Designing a minibinder against a LytTR family regulator from Dorea

The surface this binder covers takes in an exposed strand edge, a helix bearing aromatic and other nonpolar side chains, and a neighbouring hydrophobic patch bordered by positive charges. It belongs to a LytTR family transcriptional regulator from Dorea. The binder has 72 residues, arranged as a strand and two helices.

Target sequence: MDEKTFLYTKQRATYIWKWINNEFKLLHLHCTMTRDIPLVGDFKIEDIHTCEKPDLRWYDYMLRVENERNTQRKHMTLKDNNGDIHYLLPAEILGVSISYRVATVYTASGNFFVHQTLNTIMDIFPNLMKVHKSWLVNPIYVRQVKRYQILLSNGLEVSIGKVDIMKPVNN

Starting binder sequence: ELSFSVSLDGDGSPEEQIVEVLIELVMAGLPELAEALEDDDDEDALDEAIESFQDRMIMAGNIYQDFEAIFQ

Predicted structure:
């Protein structure tokens, strides 16, 4: 099988492919991008993808592939505050917030409450990432990051700034 | 300047491999962001982490465009 290499002018990328079993396999990628070219200068707006309005085609594609992979994993369990047991695949959880010892688990199919710490939930779901003292996020659903805010793919806004620390009671 | 490099063991379809690459690229910026958010006294570190994530999203989009041109 022969290797192929591709180079691009806006971003320098080297891809090494090998033909194995009637398909191309990616073996290596090296990519560099400079800040001065893509974020400043004489770019057309439609040619630029920013963190505020990124080209989400790759992201939507990635989510479809990850959802297929997730259905092949083992379910984990969480017991909610009503005593009901939730069977969850790792990718079903988008994030977890905690306030006054009650954690809210956010899923695509709905939210529920558990009496667990964020650390205990991370032990059960090691794919989750702590981004704030009161928040876990599933990294594959992080769509955008702004000052003091993380936007998830379902539109959930994770408020992680000092303003949330100063809010009353339900924080 | 953002630099990213990855080696793969050849498992999965080309589509699955590209998804793995894009996930790794973007997720590599999140631990730095999480650390900067936990230490809210260091606004320079937070700004750098935000810029790194934004750059990774841009690079990911460009890699997807390369893949689309090759295979679609």
């Amino acid at each position: 099988m022969d290797e192929k290499t591709f180079l691009y002018t806006k971003q320098r990328a080297t891809y090494i492919w090998k033909w194995i079993n009637n398909e191309f396999k990616l073996l290596h990628l090296h990519c560099t991008m400079t800040r001065d070219i893509p974020l400043v200068g004489d770019f057309k707006i439609e040619d630029i993808h920013t963190c505020e309005k990124p080209d989400l085609r790759w992201y939507d594609y990635m989510l479809r592939v990850e959802n297929e992979r997730n259905t092949q994993r083992k379910h984990m369990t969480l017991k909610d505050n009503n005593g009901d047991i939730h069977y969850l695949l790792p990718a079903e959880i988008l994030g977890v917030s905690i306030s006054y010892r009650v954690a809210t688990v956010y899923t695509a199919s709905g939210n529920f409450f558990v009496h667990q710490t964020l650390n205990t939930i991370m032990d059960i779901f090691p794919n989750l990432m702590k981004v704030h003292k009161s928040w876990l996020v599933n990294p594959i659903y992080v769509r955008q990051v702004k000052r003091y805010q993380i936007l998830l793919s379902n539109g959930l806004e994770v408020s992680i700034g000092k303003v949330d620390i100063m809010k009353p009671v339900n924080n | 300047e953002l630099s990213f490099s990855v080696s793969l063991d050849g498992d999965g379809s080309p589509e699955e491999q590209i998804v793995e690459v894009l996930i790794e690229l973007v997720m590599a910026g999140l631990p730095e962001l999480a650390e900067a958010l936990e230490d809210d006294d260091d606004e320079d570190a937070l700004d750098e982490a935000i810029e790194s994530f934004q750059d990774r999203m841009i690079m990911a989009g460009n890699i997807y465009q390369d893949f689309e041109a090759i295979f679609q």

Nothing here is measured: the structures are computed, and each effect on binding is judged from how a model rates the predicted interface. All substitutions are in the binder and are made on the current lead, the best design so far.

Round 1. What does L22F do in the first helix?

Result: It is expected to enhance affinity, and the variant becomes the current lead. Binder Leu22 rests against target Trp58, while phenylalanine keeps that contact and also reaches target Met62. The larger ring probably fills this nonpolar space better, although some contacts elsewhere are lost.

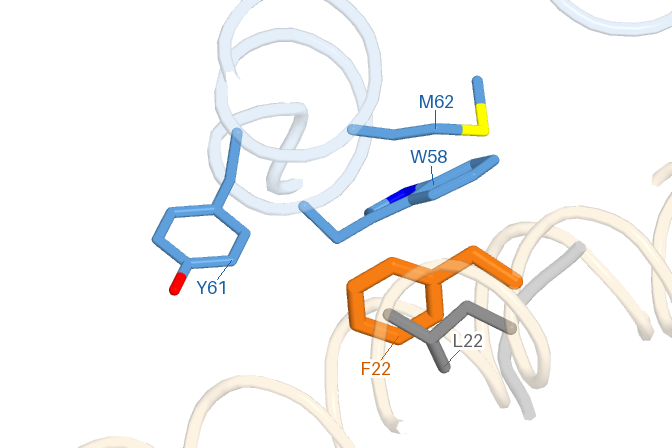
L22F beside target Trp58, Tyr61 and Met62, with the old side chain gray, the new one orange and target residues blue. The close-ups each come from a single predicted structure, whose polar contacts are dashed; a bond that most other predictions lack is treated as absent in the text.

Round 2. How does V19S, in the same helix, fare?

Result: Predicted affinity is about the same, so valine stays. Serine gives up contact with target Tyr61 and Met62, still touches Val65 and forms a hydrogen bond to Glu66. New polar interactions may offset the lost packing.

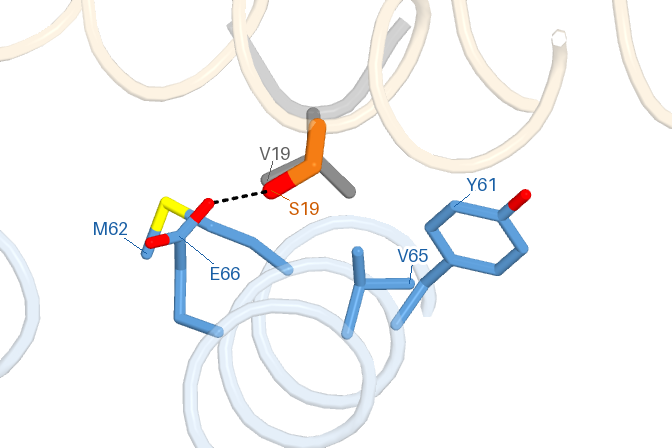
V19S with target Tyr61, Met62, Val65 and Glu66.

Round 3. What happens with M27R, further along that helix?

Result: The variant is expected to be a stronger binder and takes over as the current lead. Methionine touches target Pro139, whereas arginine lies against both Pro139 and Met129. No salt bridge appears, so the benefit may come from arginine's long hydrocarbon stem.

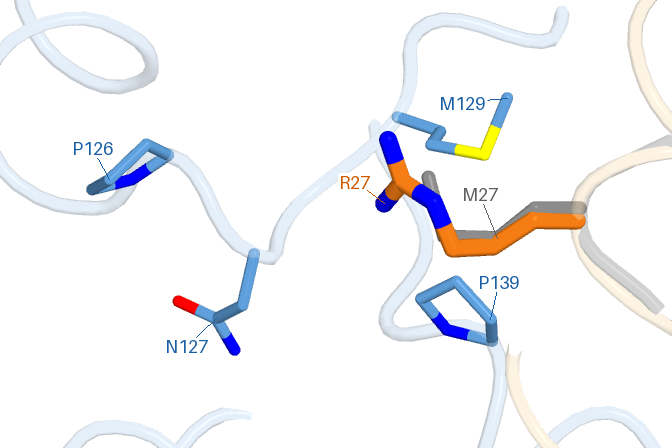
M27R near target Asn127, Met129 and Pro139.

Round 4. What does removing a hydroxyl with Y64F do in the second helix?

Result: The score is essentially unchanged, and the substitution is not adopted. Either ring sits against target Arg57, Trp58 and Tyr61, which suggests that the hydroxyl adds little.

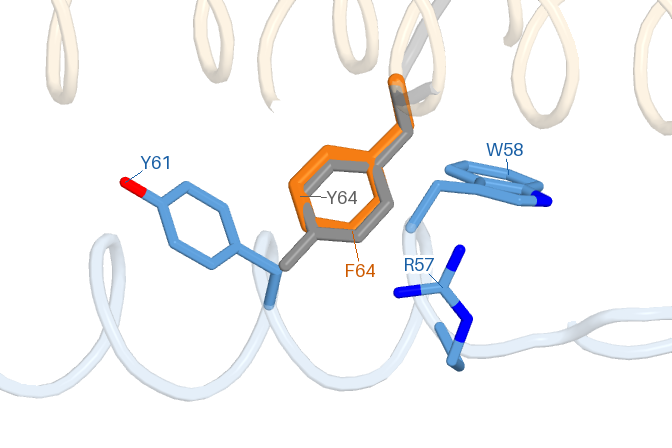
Y64F with target Arg57, Trp58 and Tyr61.

Round 5. How do L2D and F4V in the strand combine with I23Y in the first helix?

Result: Predicted affinity is far lower, and the set is dropped. Both strand positions keep their backbone hydrogen bonds, to target Met33 and Cys31 respectively. Binder Ile23 touches target Met62 and Ile140, while tyrosine exchanges Met62 for Pro139. The ring may fit poorly, or the new strand residues may unsettle the binder's fold, but these effects cannot be separated.

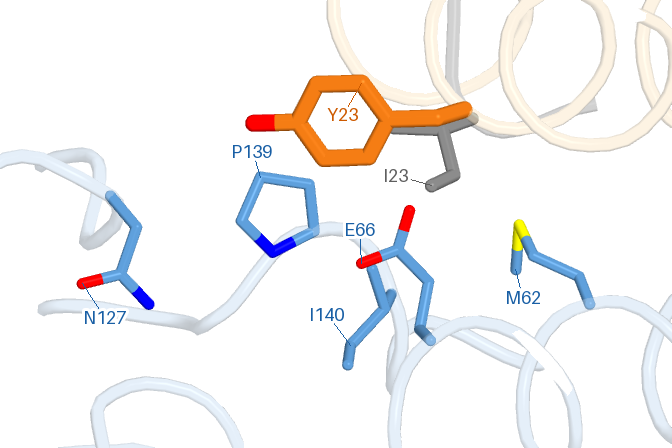
I23Y among target Met62, Pro139 and Ile140.

Round 6. What comes of shortening a second-helix side chain with I63V?

Result: No real change in affinity is predicted, and isoleucine remains. Valine still meets target Leu29 and trades Cys31 for Tyr15. A slightly smaller nonpolar group seems adequate here.

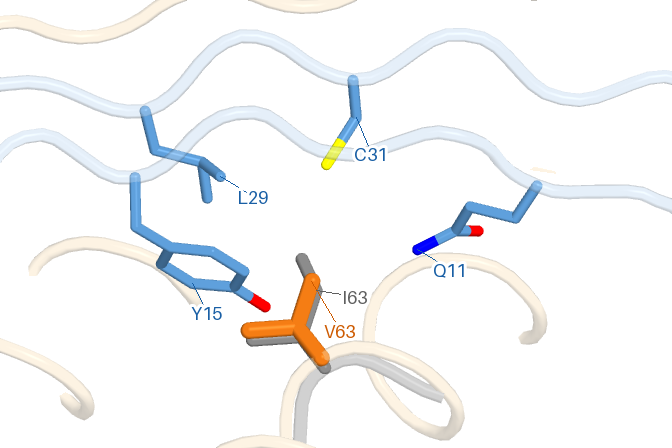
I63V with target Tyr15, Leu29 and Cys31.

Round 7. What about D40A, in the loop between the helices?

Result: It is expected neither to help nor to hurt, and is left out. Aspartate only grazes target Lys162, and alanine only grazes target Tyr148, so this charge appears to contribute little.

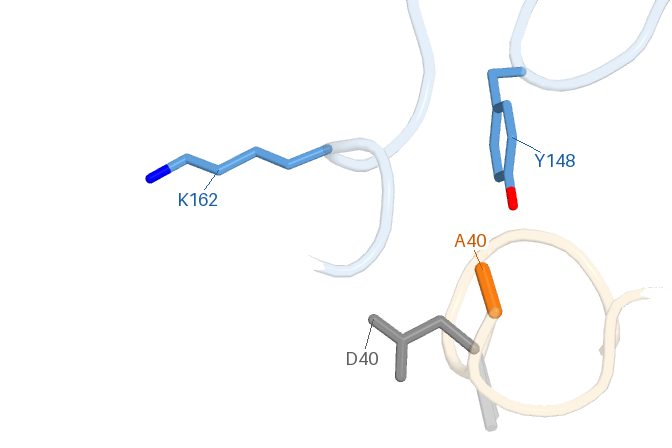
D40A near target Tyr148 and Lys162.

Round 8. How does the second helix respond to D66E?

Result: The variant ties with the current lead by the score, so aspartate is retained. Both acids lie against target Tyr15 and hydrogen-bond to it, so the site apparently accepts either length.

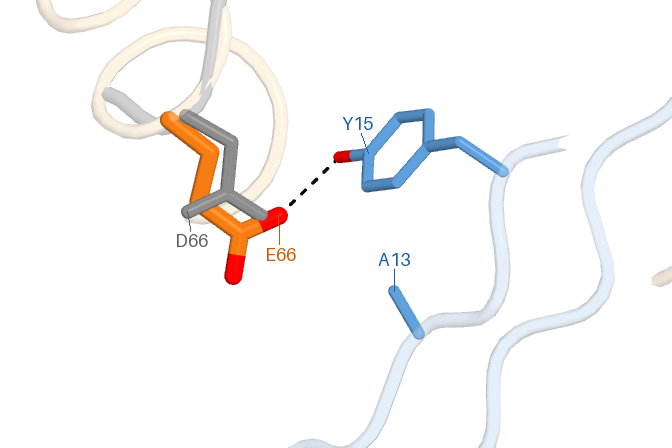
D66E beside target Ala13 and Tyr15.

Round 9. What follows from E1K at the amino terminus, with Y64F and E68D in the second helix?

Result: The combination is expected to reduce affinity and is discarded. Binder position 1 makes only glancing contact either way. Binder Phe64 keeps target Trp58 but swaps Arg57 and Tyr61 for Met62. Binder Glu68 forms a salt bridge with target Arg57 that the shorter aspartate loses. Since Y64F alone is neutral, that lost bridge is a plausible cause, though unproven.

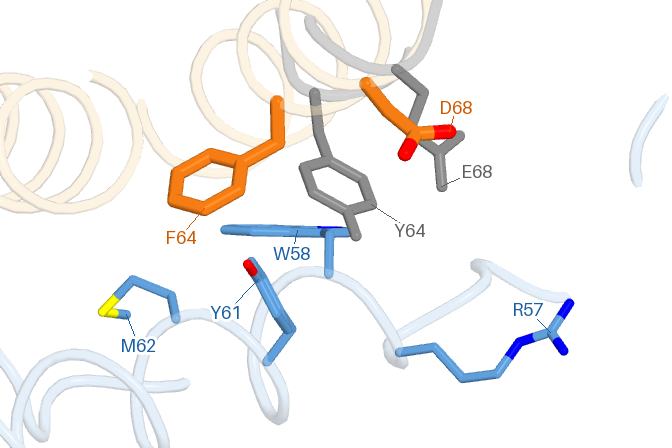
Y64F and E68D with target Arg57, Trp58, Tyr61 and Met62.

Round 10. What is the effect of I58V in the second helix?

Result: Predicted affinity holds steady, and the current lead stands. Valine reaches target Met33 just as isoleucine does, so the extra carbon seems dispensable.

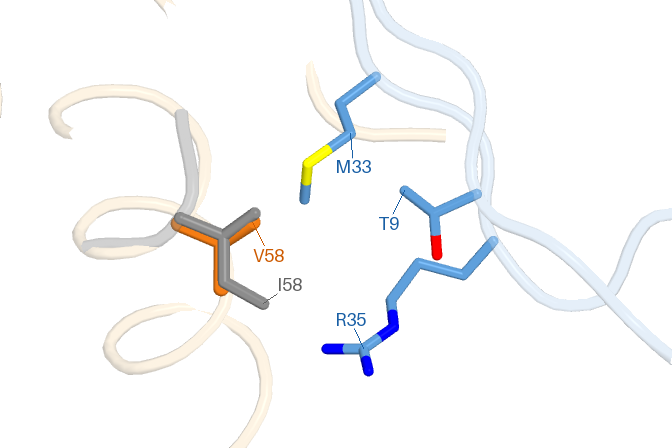
I58V near target Met33 and Arg35.

Round 11. What if I63N puts an amide in the second helix?

Result: This variant is expected to be a much weaker binder and is rejected. Binder Ile63 nestles against target Leu29 and Cys31, but the asparagine variant cannot be placed reliably, so its contacts are unknown. Given that valine is tolerated, the cost may come from putting a polar group in a nonpolar site.

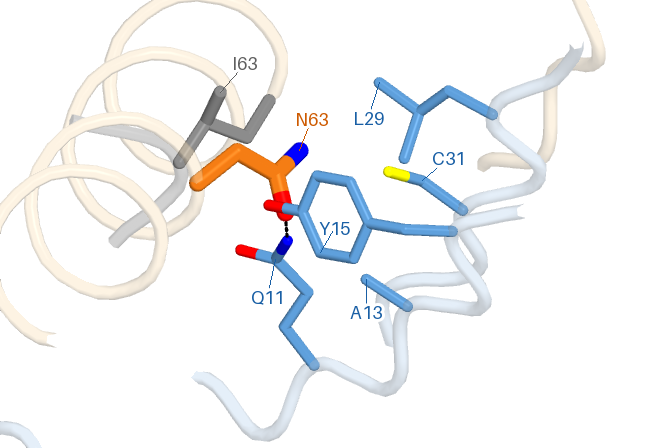
I63N with target Tyr15, Leu29 and Cys31.

Round 12. How do G10Q in a loop, V21W in the first helix and M59N in the second fare together?

Result: They are expected to hurt, and none is kept. Binder Met59 lies across target Gln11, Cys31, Thr32 and Met33, with a backbone hydrogen bond to Gln11, while binder Gly10 and Val21 merely brush the target. None of the replacements holds a stable contact, and hydrogen bonds to target Lys25 and Leu26 also disappear. Losing the methionine may matter, but so may the other changes.

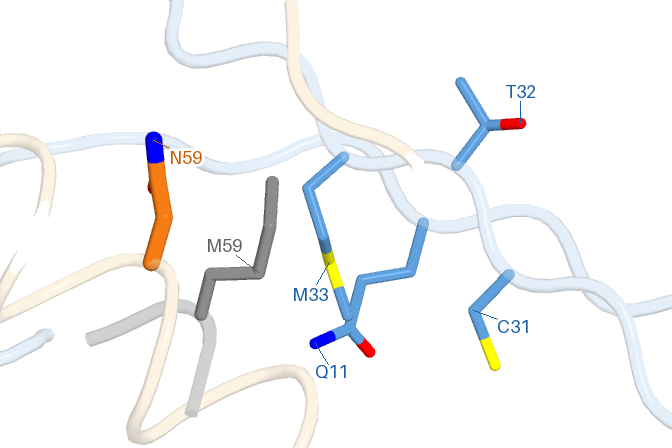
M59N with target Gln11, Cys31, Thr32 and Met33.

Round 13. What happens when V26I and P31A in the first helix accompany Y64F?

Result: Predicted affinity is higher, and all three enter the current lead. Binder Ile26 adds target Met62 to valine's contacts with Trp58 and Pro139. Binder Ala31 touches target Met129 less than proline does, and binder Phe64 keeps tyrosine's partners. Because Y64F alone is neutral, the gain probably involves fuller packing by isoleucine, alanine's better fit to a helix, or both.

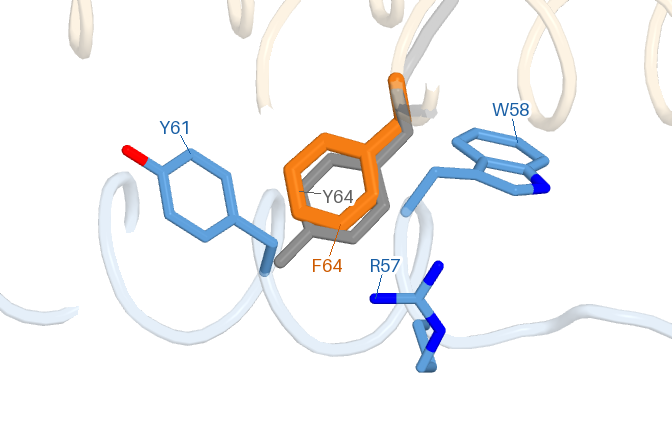
Y64F against target Arg57, Trp58 and Tyr61.

Round 14. What does removing a strand side chain with L8G do?

Result: The score scarcely moves, and leucine stays. Glycine loses the contact with target Leu26 but preserves the backbone hydrogen bond to target Leu27. Strand pairing may matter more here than the side chain.

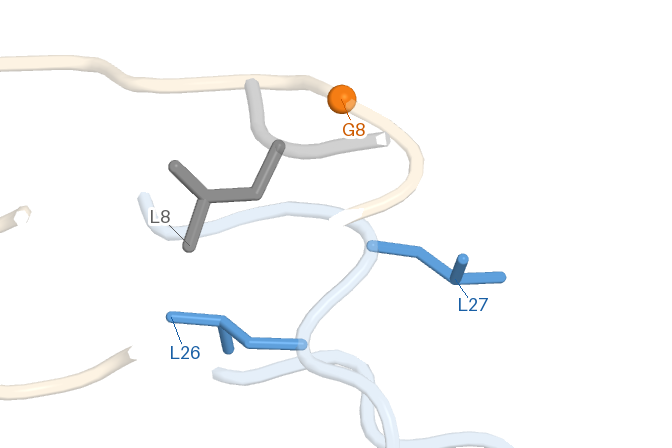
L8G beside target Leu26 and Leu27.

Round 15. How does E1Y fare at the amino terminus?

Result: Affinity is expected to be similar, so it is not carried forward. Tyrosine settles onto target Thr32 and Thr34, which glutamate only skims. The salt bridge from binder Glu20 to target Arg69 is lost, perhaps cancelling any gain.

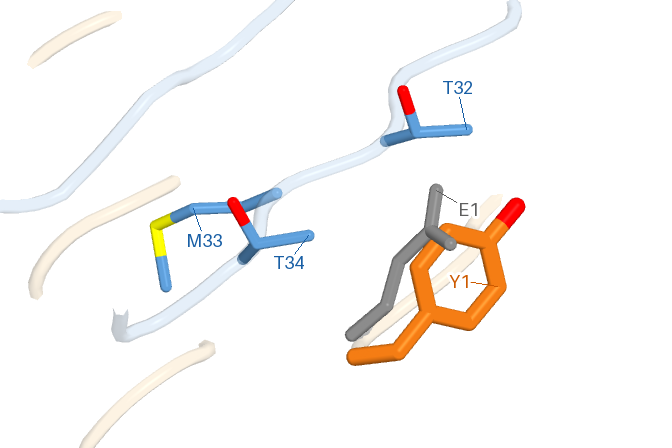
E1Y with target Thr32, Met33 and Thr34.

Round 16. What do F4L in the strand, L33I in the first helix and I63Q in the second do together?

Result: The variant is far inferior by the score and is set aside. Binder Leu4 keeps the backbone pairing with target Cys31. Binder Ile33 retains target Val145 and Ile160 but loses Ile150, and binder position 63 shifts from target Leu29 to Cys31. Hydrogen bonds to target Lys25 and Leu26 also go. The polar glutamine recalls I63N, although it cannot be blamed alone.

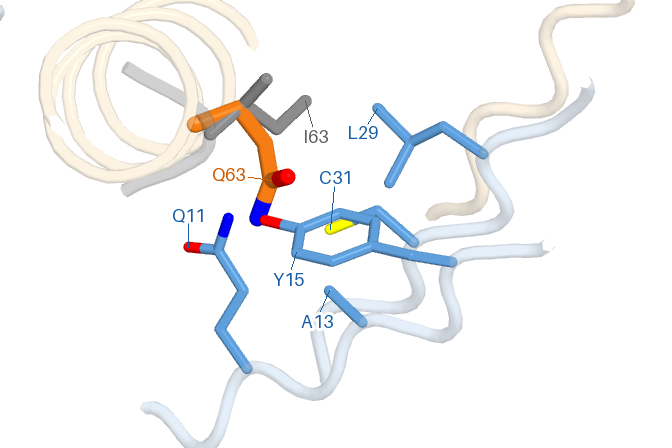
I63Q near target Tyr15, Leu29 and Cys31.

Round 17. What does I23T do in the first helix?

Result: It is expected to reduce affinity, so isoleucine is kept. The smaller, more polar threonine hardly reaches target Met62 and Ile140, and binder Glu20 loses its salt bridge to target Arg69. Isoleucine probably fills the gap between those nonpolar side chains better.

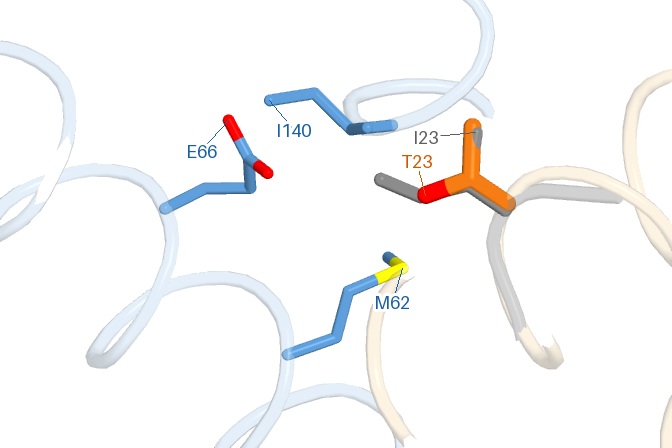
I23T with target Met62, Glu66 and Ile140.

Round 18. What comes of E43D in the second helix?

Result: Predicted affinity is about level, and glutamate remains. Aspartate keeps the salt bridges to target Arg147 and Lys162 but loses the hydrogen bond to Tyr148, suggesting that charge matters more than reach here.

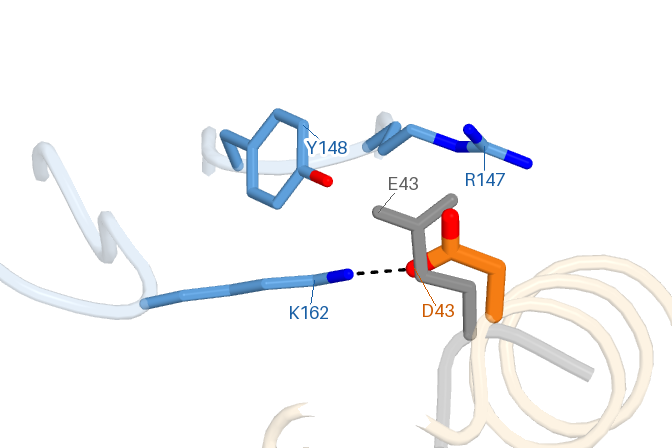
E43D with target Arg147, Tyr148 and Lys162.

The best design overall comes from round 13 and carries L22F, V26I, M27R, P31A and Y64F. It is expected to be a much stronger binder than the starting design, and its interface is predicted with confidence.

Final binder sequence: ELSFSVSLDGDGSPEEQIVEVFIELIRAGLAELAEALEDDDDEDALDEAIESFQDRMIMAGNIFQDFEAIFQ

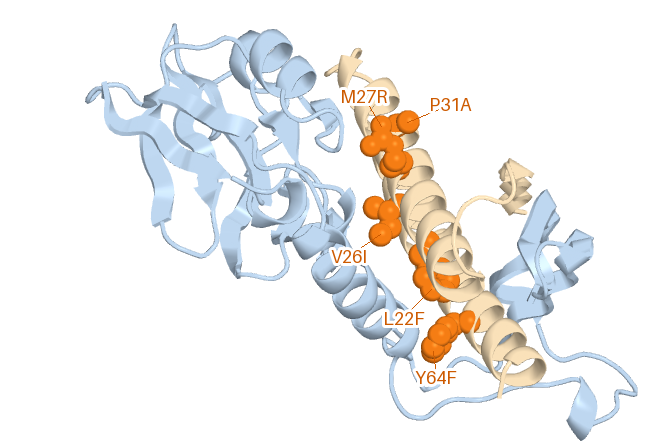
The final complex, with the target pale blue, the binder pale orange and side chains that differ from the start as orange spheres.

So what does this target want from a binder? The predictions favor a strand that pairs with the target backbone from Leu27 to Met33, and helices that cover target Trp58, Met62, Pro139 and Ile140 with well-fitted nonpolar groups. On the binder, that means phenylalanine at 22, isoleucine at 23, arginine's long side chain at 27 and either phenylalanine or tyrosine at 64. Binder Ile26 and Ala31 are favored as part of a combination. Binder position 63 suits isoleucine or valine against target Leu29, while either acid serves at binder positions 43 and 66.

The predictions disfavor a polar amide at binder position 63 and threonine at 23. With less certainty, because the evidence comes from combined substitutions, they also argue against tyrosine at 23 and for preserving binder Met59 and the salt bridge from binder Glu68 to target Arg57.